User: The target is adenosylmethionine decarboxylase from Chloroflexota: MHLVIDGHDCDTKILQNQKLITTFLEELPNKIGMSKLMSPKVNKYAAKNEEDWGISGFVIIAESHISVHTFPARKYINIDVFSCKNFNVKEIISEVKKYFKLKNVKYWKINRGINTISTNNSNQSLE

The starting minibinder is: AELILTPKQLKAQLKGWRQLDLVLRKRKNKRGLKRFYNNIKTIKKTYPKYRKTLRKFLKKIYRYYKEATRA

Where does it sit?

Advisor: Two binder helices lie across a sheet of the target that includes V4, F58, I60, H65 and F71, while the binder's N-terminal loop reaches target M38 and A62. Every structure and effect here comes from prediction, with no binding measurements behind it.

User: Binder K34, in helix 2, only grazes target Y45. Is K34→I predicted to weaken binding?

Advisor: No, it strengthens predicted binding, and this variant becomes the parent sequence. Isoleucine also just brushes Y45, so its own contacts don't explain the gain. Nearby binder N38 gains a hydrogen bond to Y45, which may contribute.

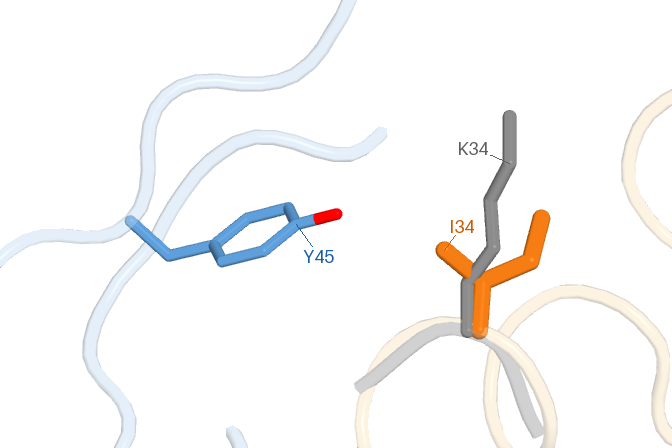
K34→I beside target Y45, with the old side chain gray, the new one orange and target residues blue. In every panel, a dashed line is a polar contact in that particular model; the description keeps to bonds found in a majority of the models.

User: Binder R27, in helix 1, rests against target W108. True or false: R27→L would boost predicted affinity.

Advisor: False; predicted affinity falls sharply. Leucine still meets W108, but binder L5, Q13 and W17 lose contacts elsewhere. Arginine's positive charge may matter, since it pairs with target D6 in the starting model.

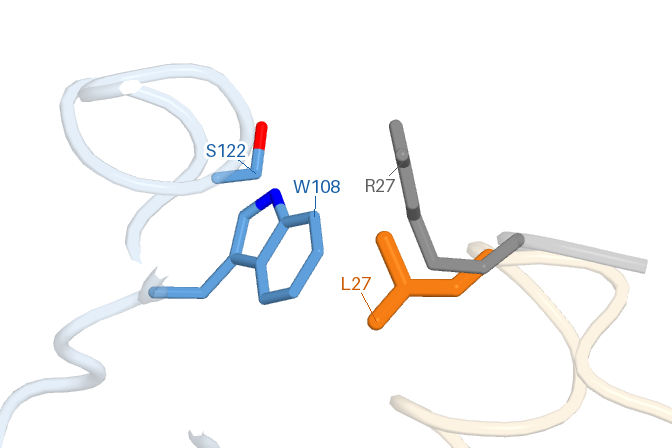
R27→L with target W108 and S122.

User: Binder W17, in helix 1, lies against target I60 and H65. Should I expect better or worse binding if I order W17→N?

Advisor: Much worse, with no reliable pose predicted. A small polar amide probably cannot cover the surface that the broad indole ring does.

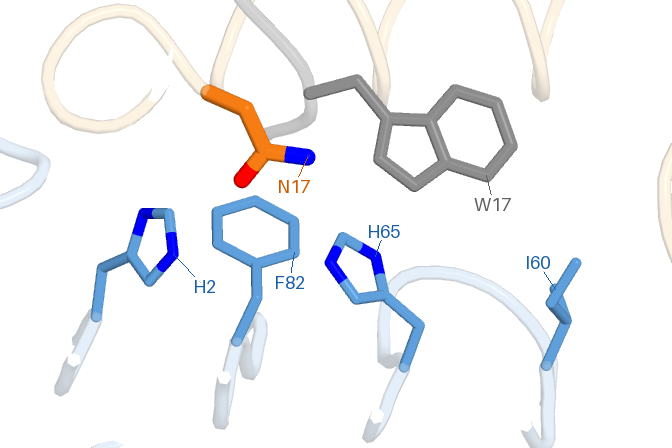
W17→N laid onto the parent's pose, with target I60, H65 and F82.

User: Binder I43, in helix 2, contacts target F58 and I60. How does I43→V alter predicted recognition?

Advisor: It worsens greatly, and the binder cannot be placed with confidence. Valine is only one carbon shorter, which suggests this hydrophobic patch needs close filling.

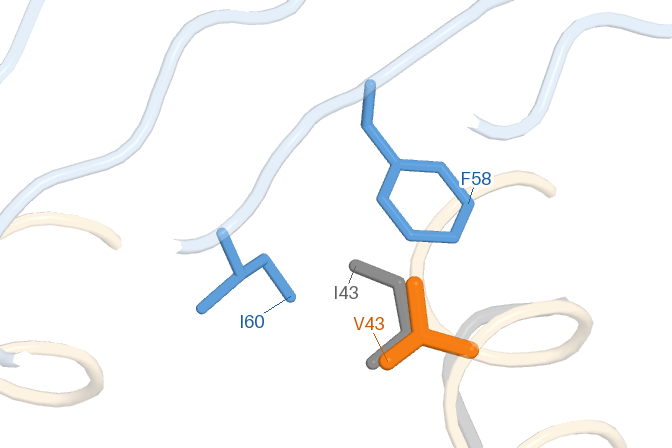
I43→V laid onto the parent's pose, with target F58 and I60.

User: Binder G16, in helix 1, scarcely reaches target H2, H65 and F82. Does G16→I weaken or strengthen the modelled grip?

Advisor: It weakens the modelled grip severely. Isoleucine reaches target E63, S64, F82, S83 and C84, but binder L5 and Q9 lose their hold on target A62. The added bulk probably keeps the helix from seating as before.

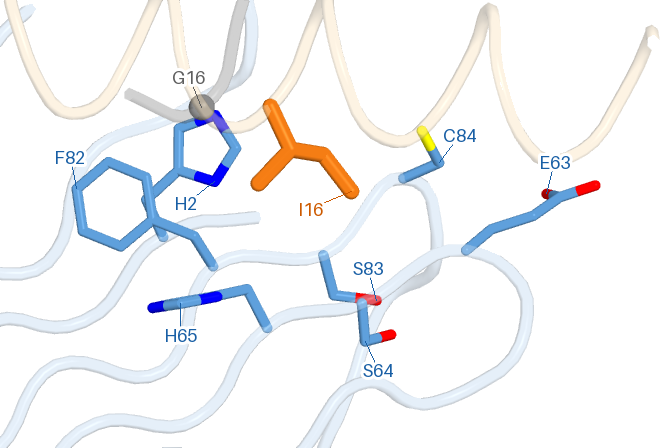
G16→I among target E63, S64, F82, S83 and C84.

User: Binder Q9, in helix 1, leans on target A62 and E63. Briefly: Q9→S and predicted binding?

Advisor: Badly impaired in the prediction, with no trustworthy pose. Serine is probably too short to reach that target loop.

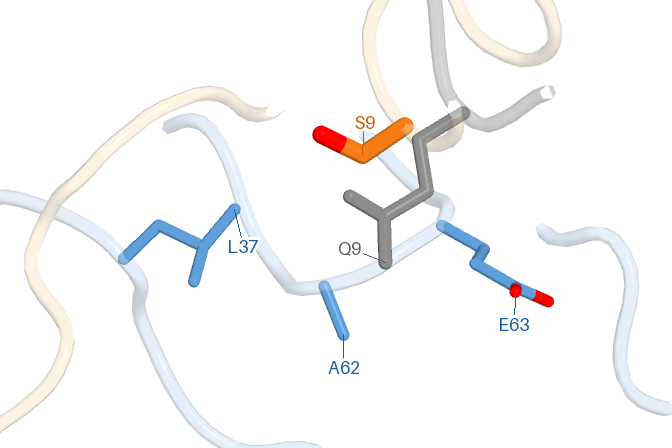
Q9→S with target L37, A62 and E63.

User: Back at binder G16, with its faint contact with target H2, H65 and F82, is G16→F predicted to weaken binding?

Advisor: Yes, the predicted loss is large, and no convincing pose emerges. Together with isoleucine, this suggests there is little room for a bulky side chain here.

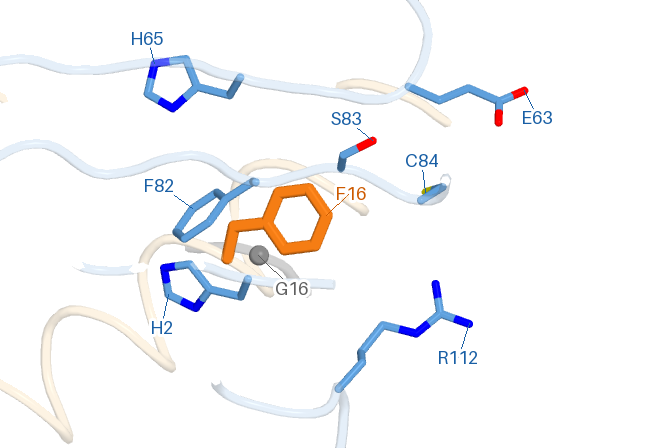
G16→F near target H2, H65 and F82.

User: Binder E2, in the N-terminal loop, hardly touches target M38. True or false: E2→I would raise computed affinity.

Advisor: False; computed affinity drops steeply and the placement becomes uncertain. So slight a contact doesn't explain this result.

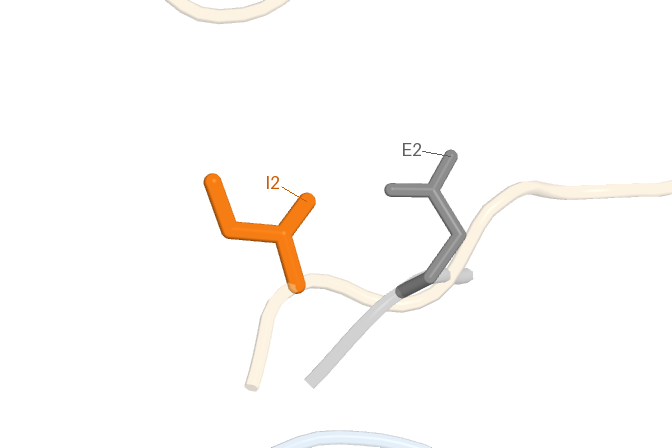
E2→I, with no target residue close enough to be drawn.

User: Binder I43 sits on target F58 and I60. If I order I43→Q, is it expected to bind better or worse than the parent sequence?

Advisor: Far worse, with no dependable pose predicted. Glutamine brings a polar amide to an oily patch. With the valine result, that points to a need for both size and hydrophobicity.

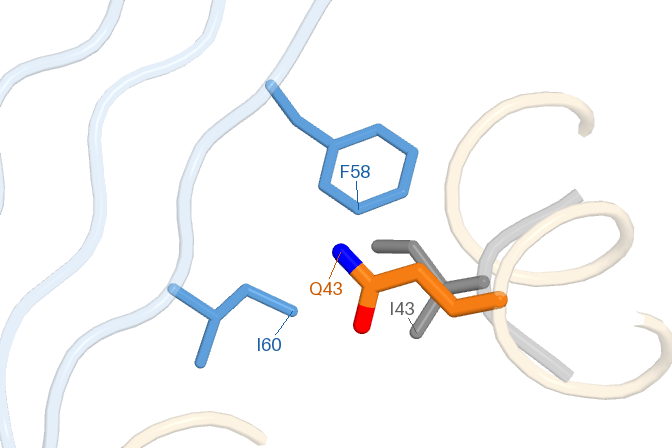
I43→Q laid onto the parent's pose, with target F58 and I60.

User: Binder Q19, in helix 1, hydrogen-bonds to target H2 and touches I110. How does Q19→M change modelled recognition?

Advisor: Modelled recognition deteriorates greatly, leaving the pose unresolved. Methionine has similar reach but lacks the amide, so losing the bond to H2 is a plausible cause.

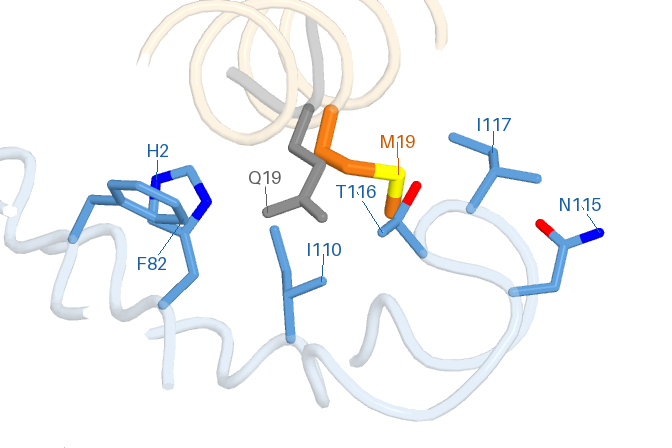
Q19→M laid onto the parent's pose, with target H2, F82 and I110.

User: Binder L22, in helix 1, meets target I117 in the parent sequence. Would L22→F weaken or strengthen the predicted grip?

Advisor: It weakens it greatly, and the prediction settles on no firm pose. Both residues are hydrophobic, so the larger, rigid ring may simply fit poorly.

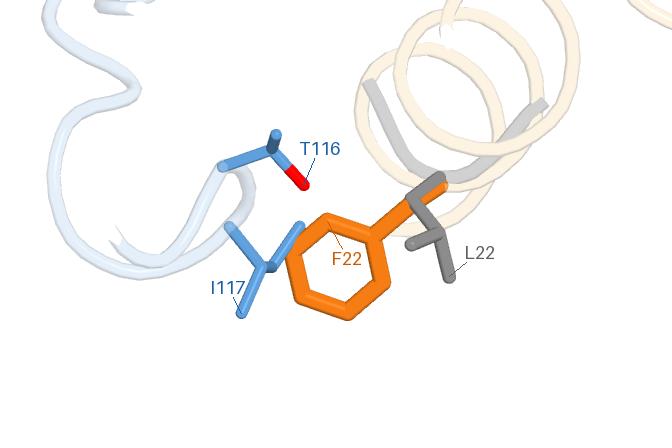
L22→F laid onto the parent's pose, with target T116 and I117.

User: Binder L20, in helix 1, lies over target V4 and D80. Briefly: L20→Y and computed binding?

Advisor: Computed binding improves, and this becomes the parent sequence, with K34→I retained. Tyrosine keeps both contacts and also packs against and hydrogen-bonds to target N78, although binder R35 loses a bond to the target W53 backbone. A ring with a hydroxyl tip probably suits this partly nonpolar, partly polar stretch of sheet.

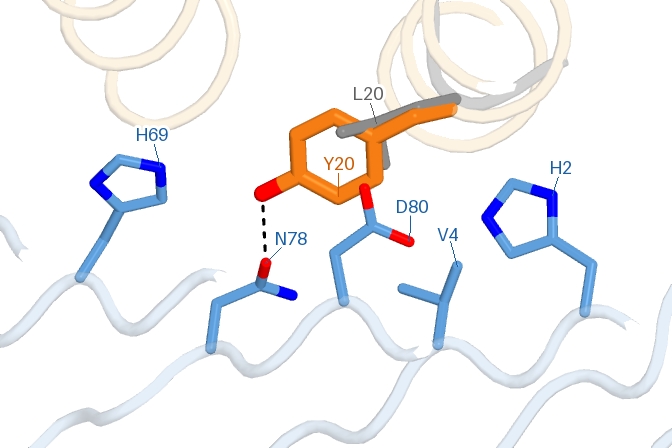
L20→Y with target V4, N78 and D80.

User: Binder L3, in the N-terminal loop, nestles against target M38 and I60. Does L3→M weaken predicted binding?

Advisor: Yes, predicted binding declines. Methionine touches the same residues, so the contacts offer no explanation. Branched, less flexible leucine may fit more snugly.

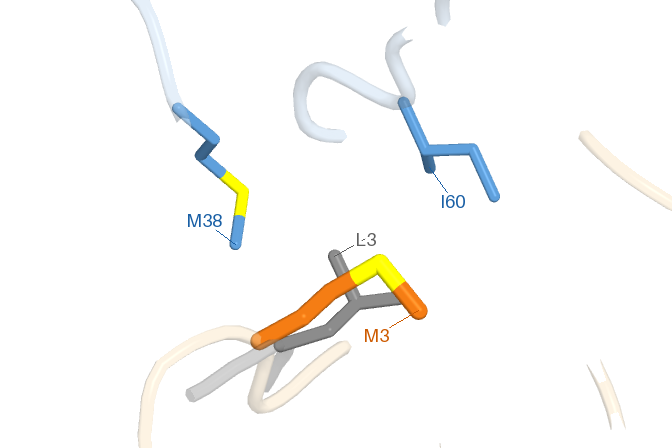
L3→M with target M38 and I60.

User: Binder R31, in helix 2, forms a salt bridge with target D52 and lies along F71, Y76 and the like-charged R74. True or false: R31→S would boost expected affinity.

Advisor: False; expected affinity goes down. Serine hydrogen-bonds to D52 and R74 and keeps F71, and binder K8 gains a salt bridge with target E63. However, the D52 salt bridge and Y76 contact go, and binder L3, L5 and W17 lose packing. Arginine's reach and charge pairing seem to outweigh any repulsion from R74.

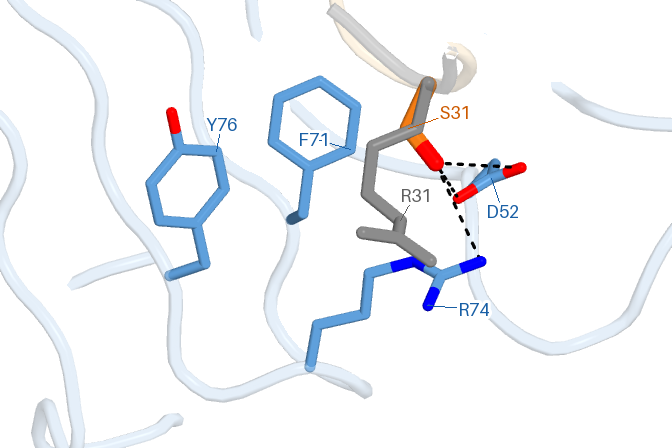
R31→S with target D52, F71, R74 and Y76.

User: In this parent sequence, binder R27 pairs with target D6 and rests on W108. Would ordering R27→E give better or worse predicted binding?

Advisor: Much worse, and no credible pose is predicted. Glutamate would put a negative charge beside D6. Like leucine, it removes the positive charge this spot appears to favor.

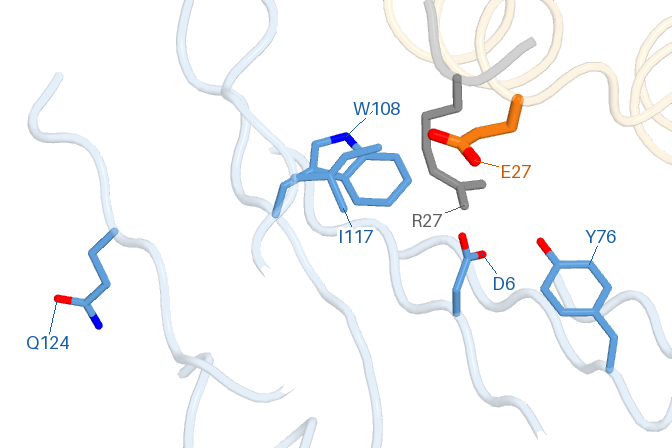
R27→E with target D6, Y76 and W108.

User: Binder R35, in helix 2, packs against target Y45, H69 and F71, and hydrogen-bonds to S56 and the backbone of D52, I55 and T70. How does R35→K alter computed recognition?

Advisor: Computed recognition suffers heavily, with the binder's position left in doubt. Lysine keeps the charge, but its amine probably cannot reproduce the hydrogen-bond network of the flat guanidinium group.

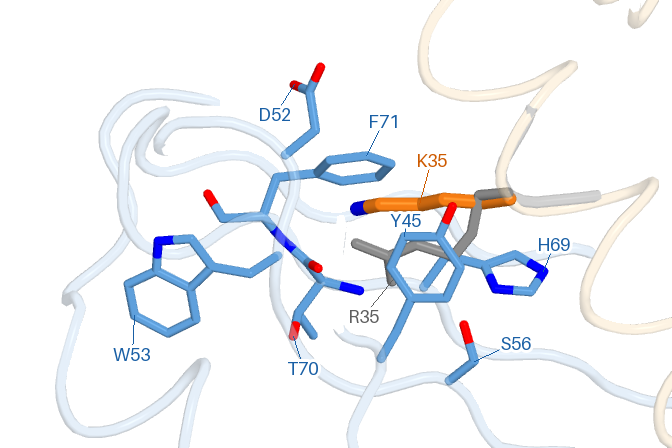
R35→K laid onto the parent's pose, with target D52, S56, T70 and F71.

User: Starting from that same network around target D52, I55, S56 and T70, does binder R35→Y weaken or strengthen the modelled grip?

Advisor: It weakens the modelled grip a great deal, and the pose shifts. Tyrosine bonds to the backbone of target K41 and S56 and packs on residues including N43, Y45 and F58, while binder L3, L5 and Q9 lose contacts. Like lysine, it seems unable to replace arginine's arrangement of hydrogen-bond donors.

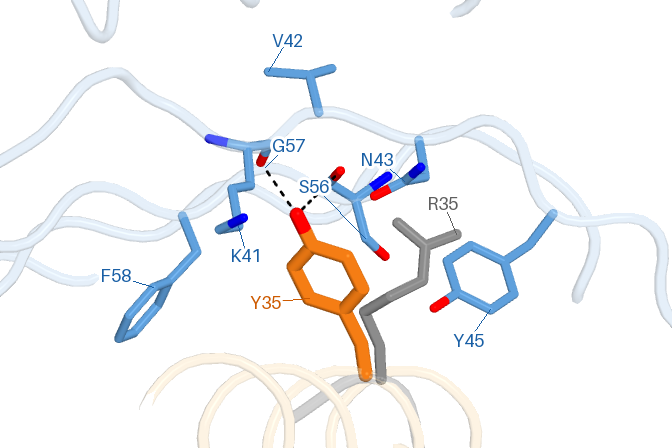
R35→Y with the old binder laid onto the new pose, showing target K41, Y45, S56 and F58.

User: Binder L5, in the N-terminal loop, touches target A62. Briefly: L5→P and predicted binding?

Advisor: Predicted binding is greatly impaired. The pose moves, proline only skims target L37, binder L3 leaves target I60, and binder Q9 leaves target A62 and E63. Proline's constrained backbone may redirect the loop.

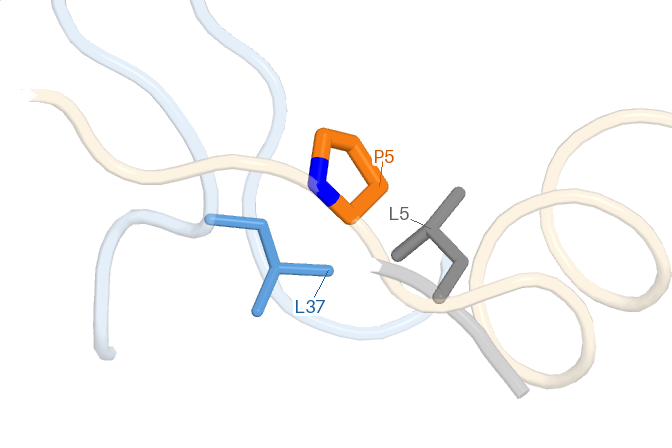
L5→P with the old binder laid onto the new pose, showing target L37.

User: Which design comes out best overall?

Advisor: The one carrying L20→Y + K34→I, which has a confidently modelled interface and is predicted to bind far better than the start.

Its sequence is: AELILTPKQLKAQLKGWRQYDLVLRKRKNKRGLIRFYNNIKTIKKTYPKYRKTLRKFLKKIYRYYKEATRA

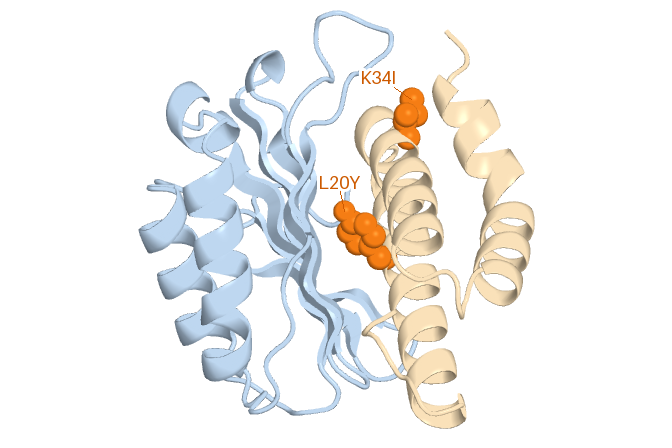
The final complex, with the target pale blue, the binder pale orange and the side chains from L20→Y + K34→I as orange spheres.

User: What does this target want from a binder?

Advisor: The predictions favor well-fitted hydrophobic cover around target F58 and I60, supplied by binder L3, W17 and I43. They favor tyrosine at binder position 20, reaching target N78, and isoleucine over lysine at 34. Binder L5 and Q9 suit the target's A62 loop, and L22 suits its I114 to I117 stretch.

The preferred polar anchors are binder Q19 for target H2, R27 for target D6, R31 for target D52, and especially R35 for the backbone-rich pocket around target S56.

The predictions disfavor bulk at binder G16, an aromatic ring at 22, smaller or polar replacements at 17 and 43, proline at 5, isoleucine at 2, and every tested replacement of those arginines. Even conservative swaps can cost predicted affinity, and a new contact is a poor bargain when the rest of the binder loses its seating.